Biochemist: This site on chorismate mutase mixes hydrophobic side chains, acidic groups and exposed loop backbone. How does a nanobody cover such a surface while compensating the polar groups for the water they lose?

The target sequence: MTIHAISGAIRVEENASEAILGATAELVTAVLTRNGLVADDVVSVLLTATPDLTAAFPARGARLTGLHEVPLMCAHEPPVPGGMPRVVRLVAHVDVERPRSELRHVYLRGAEASYAAEMASR

The starting nanobody: QVQLVETGGGLVQPGGSLRLSCTASGFTFRFLIMRWVRQAPGKGLEWLSGISVDGNTKTYADSVKGRFTISRDNAKNTLYLQMNSLQPDDTAVYFCAAEPLIPLSRNSGIGGFPYWGQGTQVTVSS

Backbone model:
């Protein structure tokens, strides 16, 4: 058993339930497929949303991708001035027999331009 | 749990057409990879057609290419199979099948698709 963390972020087009759930599902799917992972490899997922995203729980979007038995939690980020608006971020903990350097962090729809791009350096 | 329900089967004369529908619940439909499969009497399962979650990639078995068209309407949570030029050897039970974008395991389900409907009978009589 070897636990690693994978980070990701996606920009959401608007504060609407379908947009939040769809963007979160897109992000989760990309994180897992680009790393060759299936649901049984996933230990947990922590999701955050910027304060301007209030129409749905991002965790529901993650669950709708097929993570039915995976512990999921979501929270709002602090409303820091100058931050990128409408962003969902995640950290997925996964059980894989690979070096950390082979794991791919995922940034979609312009989220890579975020001032908080530190997730990419971890 | 995903629930899949097929409708639109029935009796049709050779050369006729039918449109099958499949509705899904328990998941947001737009996150399901979908396909059609049939089983003729006394035969195994035959994969007919598949469609990507956004509907932009469609595949067909050679046996139905040019006669059958797969489509999906994500706003209505419905998958379709338009079947034209039907012949007696198209007689079968037709199933829709679904897989979430993230599979549970690397070996889940029949042909990798864990969710199946109960099927709808299509009979082409001549």
């Amino acid at each position: 058993m070897t636990i690693h963390a994978i980070s990701g972020a996606i920009r959401v087009e608007e504060n609407a339930s379908e947009a939040i759930l769809g963007a979160t599902a897109e992000l989760v799917t990309a994180v897992l497929t680009r790393n060759g992972l299936v649901a049984d490899d996933v230990v947990s997922v922590l999701l955050t949303a910027t304060p301007d995203l209030t129409a749905a729980f991002p965790a529901r979007g993650a669950r709708l991708t097929g993570l039915h038995e995976v512990p999921l939690m979501c929270a709002h980020e602090p409303p820091v001035p100058g931050g990128m608006p409408r962003v969902v971020r995640l950290v997925a903990h996964v059980d894989v027999e690979r070096p950390r350097s082979e794991l791919r962090h995922v940034y979609l729809r312009g989220a890579e331009a975020s001032y908080a791009a530190e997730m990419a350096s971890r | 749990q995903v629930q899949l329900v097929e409708t639109g089967g029935g009796l049709v004369q050779p050369g006729g057409s039918l449109r099958l529908s499949c509705t899904a619940s328990g998941f947001t439909f737009r996150f399901l990879i979908m396909r059609w499969v049939r089983q003729a009497p006394g035969k195994g399962l035959e994969w007919l057609s598949g469609i990507s979650v956004d509907g932009n990639t469609k595949t067909y078995a050679d046996s139905v290419k040019g006669r059958f068209t797969i489509s999906r309407d994500n706003a209505k949570n419905t998958l379709y199979l338009q079947m034209n030029s039907l012949q007696p050897d198209d007689t079968a039970v037709y199933f829709c099948a679904a897989e979430p974008l993230i599979p549970l395991s690397r070996n889940s389900g029949i042909g990798g698709f864990p969710y199946w409907g109960q099927g709808t009978q299509v009979t082409v009589s001549s």

Structural biologist: Every structure and outcome here is a prediction, with no binding measurements behind it. Numbering runs sequentially along each chain, without an antibody scheme. The starting nanobody has no reliable placement on the target.

Biochemist: What comes of mutating the binder's leucine 101 to glutamine, in CDR3?

Structural biologist: It ranks better and becomes the current lead. A pose emerges, with Gln101 hydrogen bonding to target Thr65, backbone to backbone. Leucine has the same backbone groups, so this contact doesn't explain the gain.

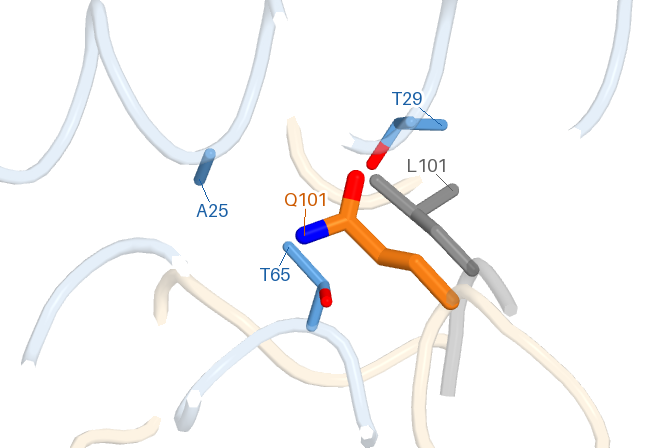
Leucine 101 to glutamine, with the old side chain gray, the new one orange, and target Ala25, Thr29 and Thr65 blue. In every panel, a dashed line is a polar contact in that particular model; a bond that most other predictions lack is treated as absent in the text.

Biochemist: And glutamine 101 to alanine with asparagine 107 to serine, both in CDR3?

Structural biologist: Far worse. The pose becomes uncertain, including the bond to target Thr65. Binder Asn107 has no consistent contact to lose, which points toward position 101 without proving it.

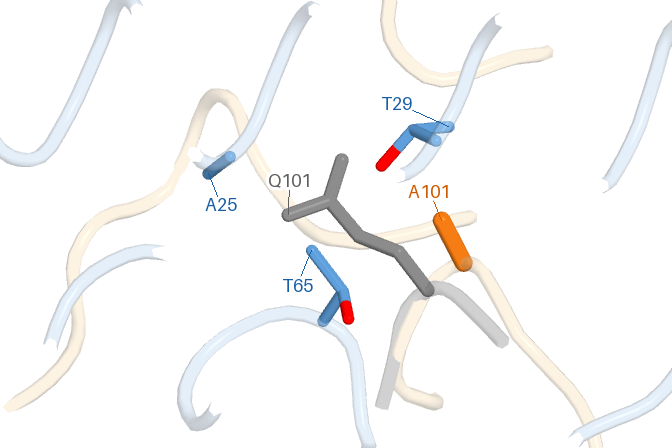
Glutamine 101 to alanine, near target Ala25, Thr29 and Thr65.

Biochemist: What about arginine 30 to leucine and phenylalanine 31 to valine in CDR1, plus proline 100 to leucine in CDR3?

Structural biologist: That variant ranks far worse and cannot be placed reliably. In the lead, Arg30 lies against target Glu18 and hydrogen bonds to its backbone, Phe31 covers target Leu21, Ala25 and Leu64, and Pro100 meets target Gly66. Losing the hydrogen bond or the broad ring could matter.

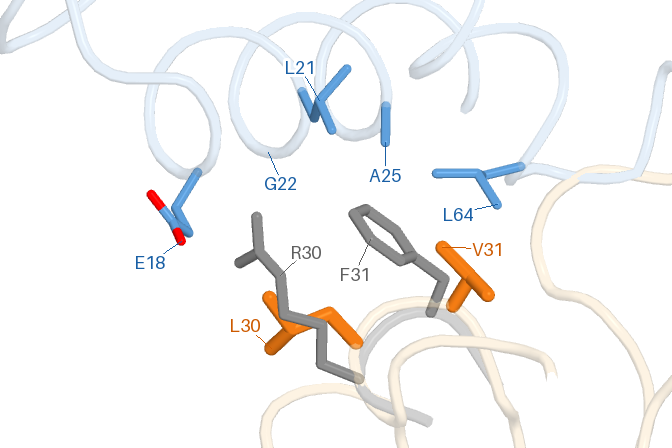
Phenylalanine 31 to valine and arginine 30 to leucine, overlaid on the earlier pose near target Glu18, Leu21 and Leu64.

Biochemist: Suppose arginine 30 to leucine comes with isoleucine 102 to asparagine, in CDR3?

Structural biologist: The ranking is far worse, with no settled pose. The lead's Ile102 nestles among target Thr29, Leu32, Val38, Ala39 and Thr65, and shares a backbone hydrogen bond with that Thr65. An amide probably suits this largely nonpolar patch poorly, though either mutation could contribute.

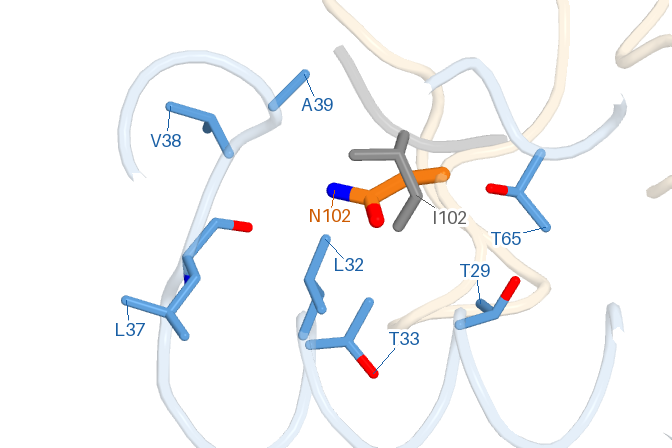
Isoleucine 102 to asparagine, overlaid on the earlier pose near target Thr29, Leu32 and Thr65.

Biochemist: How about arginine 30 to asparagine, phenylalanine 31 to lysine and, in CDR3, arginine 106 to leucine?

Structural biologist: Together they rank far worse, leaving the placement unresolved. The lead's Arg106 forms a salt bridge with target Asp41, hydrogen bonds to the backbone of target Gly36 and rests on target Val38. Leucine cannot supply those polar interactions, while Lys31 would bring charge to a hydrophobic patch. Either may hurt.

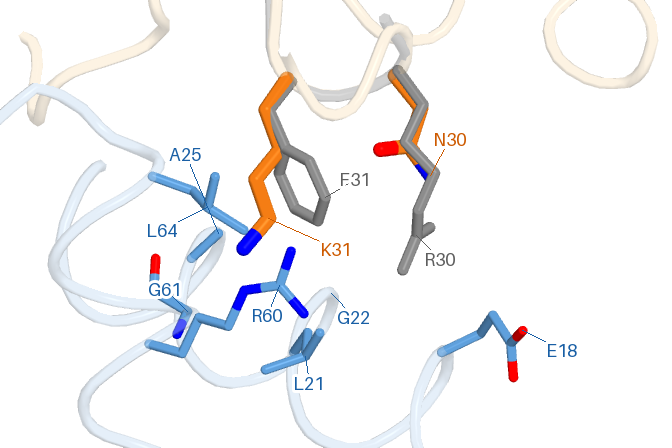
Phenylalanine 31 to lysine and arginine 30 to asparagine, overlaid on the earlier pose near target Glu18, Leu21 and Leu64.

Biochemist: And arginine 106 to phenylalanine alone?

Structural biologist: Far worse, with no dependable pose. A ring might cover target Val38, but it offers target Asp41 no countercharge and target Gly36 no hydrogen bond, suggesting that arginine's polar end matters.

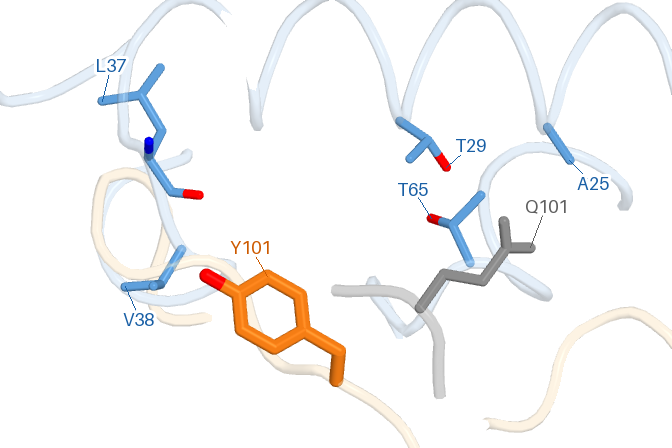
Glutamine 101 to tyrosine, overlaid on the earlier pose near target Thr29, Val38 and Thr65.

Biochemist: One variant precedes that arginine mutation in the series: glutamine 101 to tyrosine with leucine 104 to histidine, in CDR3. How does it compare?

Structural biologist: It ranks far worse than the lead and has no clear placement. In the lead, Leu104 rests against target Asp40, their backbones hydrogen bonded. The new rings might disturb that pairing or Gln101's bond to target Thr65. Unlike the Arg106 result, this one cannot be assigned to a single position.

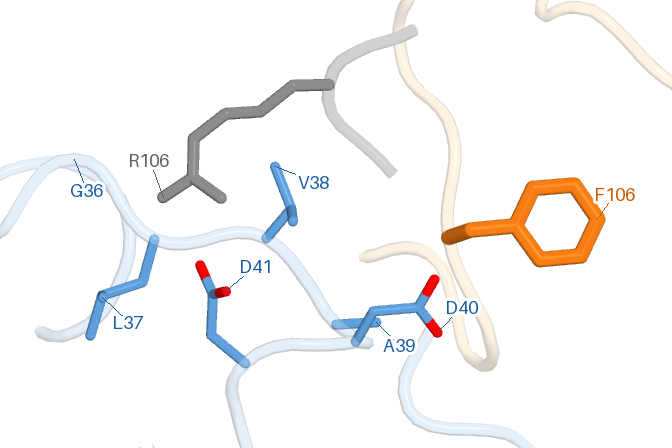
Arginine 106 to phenylalanine, overlaid on the earlier pose near target Gly36, Val38 and Asp41.

Biochemist: What of arginine 30 to phenylalanine with arginine 106 to tyrosine?

Structural biologist: This pair ranks far worse, its pose uncertain. Neutral rings replace positive charges beside target Glu18 and Asp41, plausibly a poor exchange near acids.

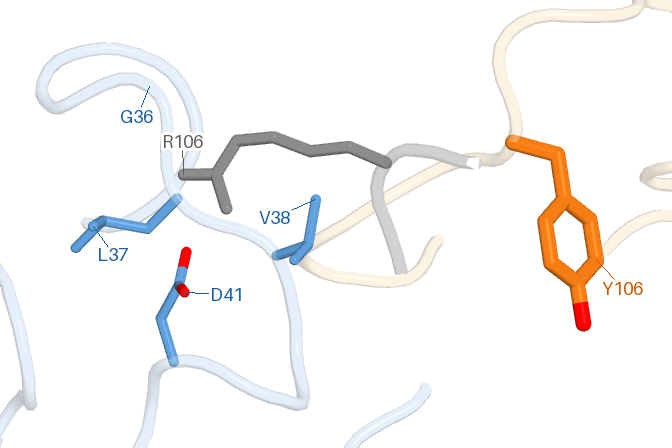
Arginine 106 to tyrosine, overlaid on the earlier pose near target Gly36, Val38 and Asp41.

Biochemist: And proline 100 to tyrosine?

Structural biologist: On this lead, it ranks far worse. The pose that sets Pro100 against target Gly66 is no longer reliable, and that contact alone doesn't explain why.

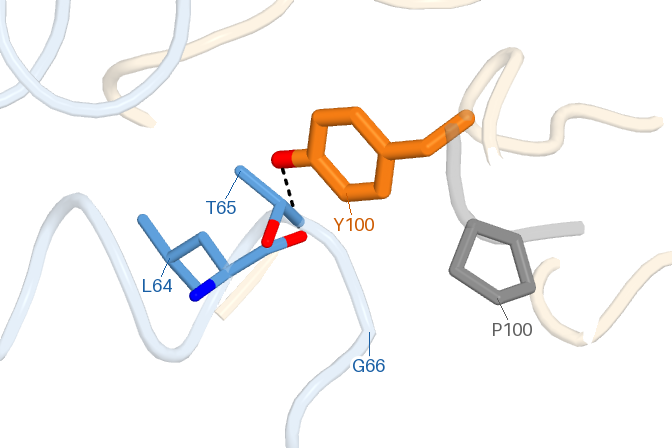
Proline 100 to tyrosine, near target Leu64, Thr65 and Gly66.

Biochemist: What about the binder's leucine 32 to tyrosine in CDR1, valine 53 to tryptophan in CDR2, and glutamine 101 to leucine?

Structural biologist: That ranks better, and all three carry forward. Where Val53 has no lasting contact, Trp53 spreads over target Gly22, Ala25 and Glu26, a helix face whose small residues leave room for a ring. Leu101 keeps the backbone bond to target Thr65 and adds packing there, while binder position 32 still has no consistent contact. Arg30 gains a salt bridge to target Glu18, and Pro100 loosens from target Gly66. Tryptophan is a plausible contributor, but its effect isn't isolated.

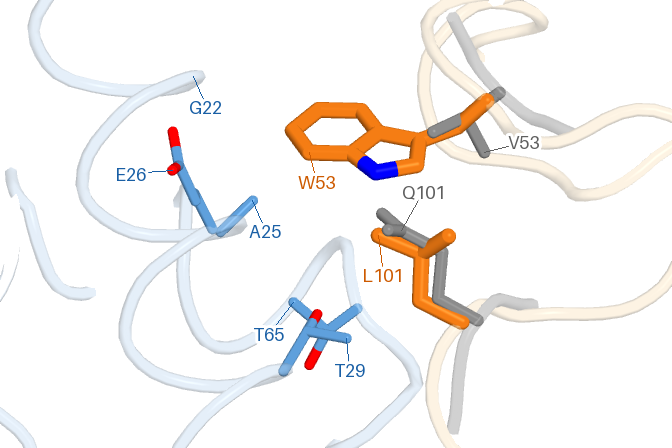
Glutamine 101 to leucine and valine 53 to tryptophan, near target Gly22, Ala25, Glu26 and Thr65.

Biochemist: And proline 100 to tyrosine with proline 103 to tyrosine, in CDR3?

Structural biologist: The variant ranks better and becomes the current lead. Tyr100 lies against target Gly66 and His68. Tyr103 keeps proline's backbone bond to target Ala39 and adds contact with target Val38. Ile102 shifts from target Val38 and Ala39 toward Gly66 and Leu67, and Leu104's packing moves from target Asp40 to Gly66. Since Tyr100 alone ranks far worse on the earlier lead, its value seems to depend on the surrounding sequence.

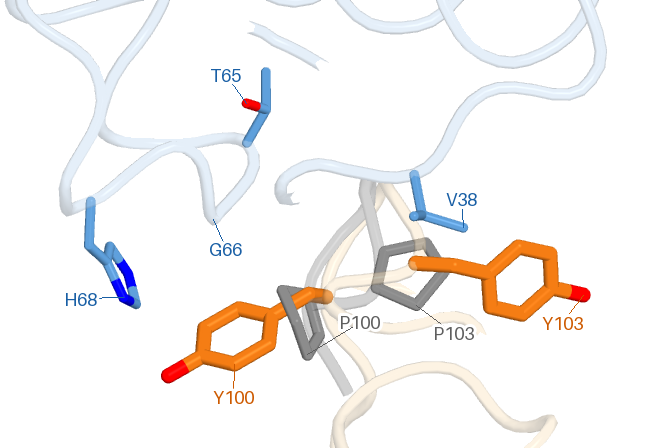
Prolines 100 and 103 to tyrosine, near target Val38, Gly66 and His68.

Biochemist: How about arginine 30 to lysine, tyrosine 103 to tryptophan and serine 105 to methionine?

Structural biologist: Far worse, without a trustworthy pose. In this lead, Arg30 only grazes target Glu18 and Gly22, and Ser105 skims target Val38 and Asp40. Extra bulk at CDR3 positions 103 and 105 might crowd that target loop.

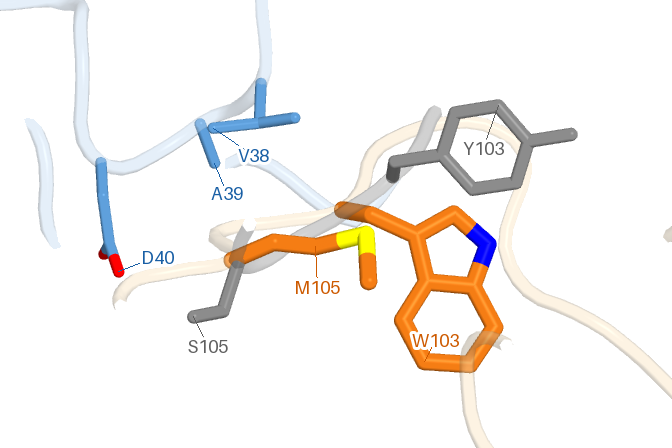
Tyrosine 103 to tryptophan and serine 105 to methionine, overlaid on the earlier pose near target Val38, Ala39 and Asp40.

Biochemist: And threonine 28 to methionine in CDR1, tryptophan 53 to tyrosine and tyrosine 100 to threonine?

Structural biologist: They rank far worse, though a pose persists. Met28 gains packing against target Leu64, and Ile102 regains target Ala39. But Tyr53 merely brushes target Glu26, and Thr100 keeps target Gly66 without reaching His68. The lost aromatic coverage probably outweighs the gains.

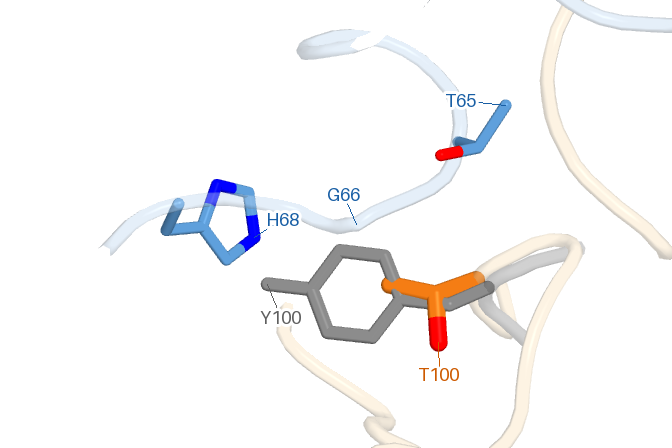
Tyrosine 100 to threonine, near target Thr65, Gly66 and His68.

Biochemist: What follows from leucine 101 to serine with tyrosine 103 to phenylalanine?

Structural biologist: A far worse ranking and an uncertain placement. Serine offers less nonpolar surface to target Thr65, while phenylalanine keeps a ring for target Val38 but drops the hydroxyl. Their effects can't be separated.

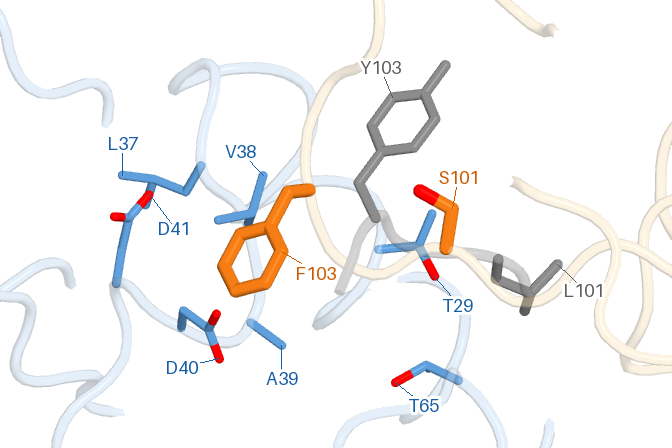
Leucine 101 to serine and tyrosine 103 to phenylalanine, overlaid on the earlier pose near target Val38, Ala39 and Thr65.

Biochemist: And leucine 101 to isoleucine?

Structural biologist: It ranks far worse, with no reliable pose. Size and hydrophobicity hardly change, so branching nearer the backbone may disturb the packing and hydrogen bond at target Thr65.

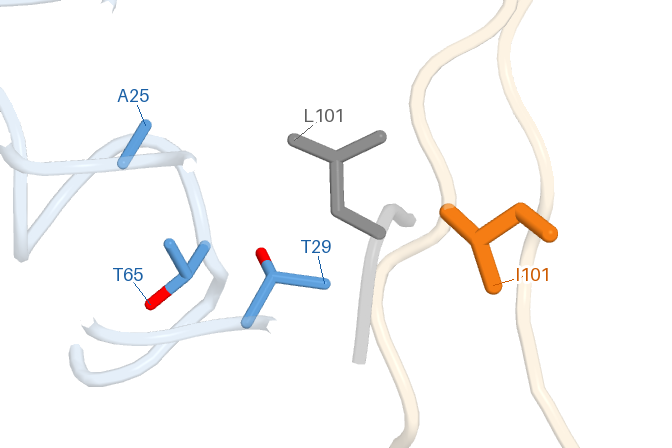
Leucine 101 to isoleucine, near target Ala25, Thr29 and Thr65.

Biochemist: What about tryptophan 53 to phenylalanine, isoleucine 102 to valine and tyrosine 103 to proline?

Structural biologist: This one ranks worse. Phe53 keeps target Glu26 but loses Gly22 and Ala25, and Val102 retains isoleucine's contacts except target Leu67. Pro103 preserves those with target Val38 and Ala39. Smaller side chains seem to fill the same interface less fully.

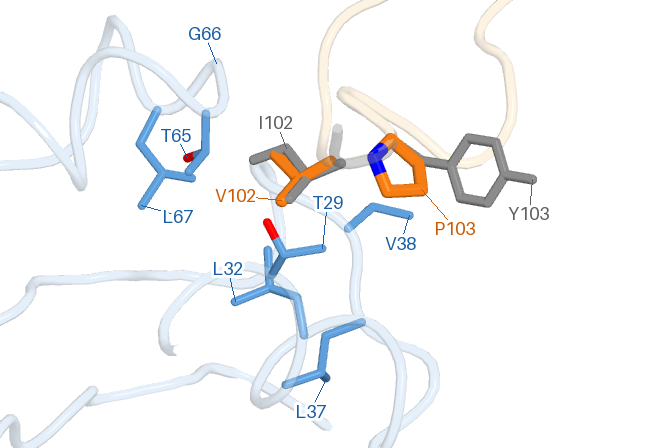
Isoleucine 102 to valine and tyrosine 103 to proline, near target Leu32, Val38 and Leu67.

Biochemist: And isoleucine 102 to histidine?

Structural biologist: Far worse, and the placement is unresolved. A flat, polar ring probably fits poorly where isoleucine sits among target Thr29, Leu32, Thr65, Gly66 and Leu67.

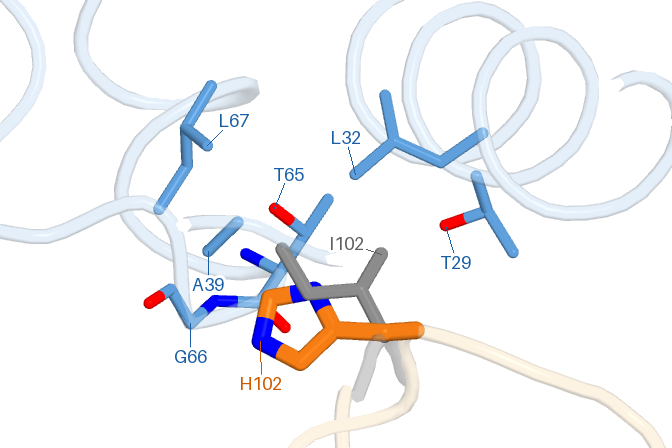
Isoleucine 102 to histidine, overlaid on the earlier pose near target Thr29, Leu32 and Leu67.

Biochemist: Which design ranks best overall?

Structural biologist: The one carrying Tyr32, Trp53, Tyr100 and Tyr103, with the original Leu101. It ranks far better than the start, and its predicted interface is moderately confident.

Its sequence: QVQLVETGGGLVQPGGSLRLSCTASGFTFRFYIMRWVRQAPGKGLEWLSGISWDGNTKTYADSVKGRFTISRDNAKNTLYLQMNSLQPDDTAVYFCAAEYLIYLSRNSGIGGFPYWGQGTQVTVSS

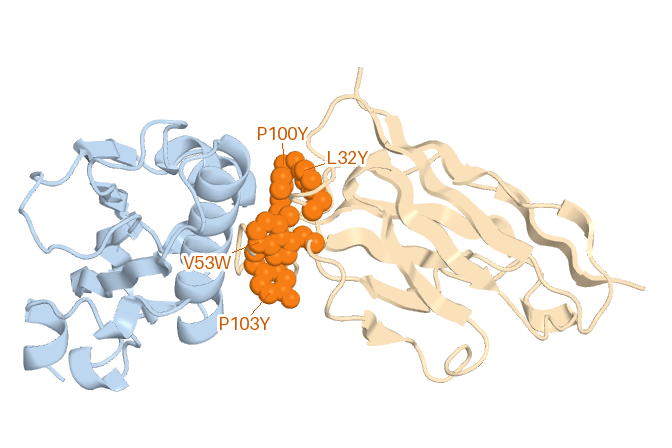
The final complex, with target pale blue, binder pale orange, and side chains differing from the start as orange spheres.

Biochemist: So what does this target want from a binder?

Structural biologist: The predictions favor a CDR3 that pairs backbones with the target's loops: binder positions 101 and 102 with target Thr65, 103 with target Ala39, and 104 with target Asp40. In the best design, Leu101 and Ile102 supply aliphatic packing, flanked by tyrosines at 100 and 103 that are favored as a pair. Broad aromatics at binder positions 31 and 53 cover the helical surface, and Arg106 answers target Asp41 despite the nearby positive charge of target Arg98. The predictions argue against an aromatic at 106, polar residues at 102 and isoleucine at 101, and, less directly, against shrinking the side chains at 31 and 53.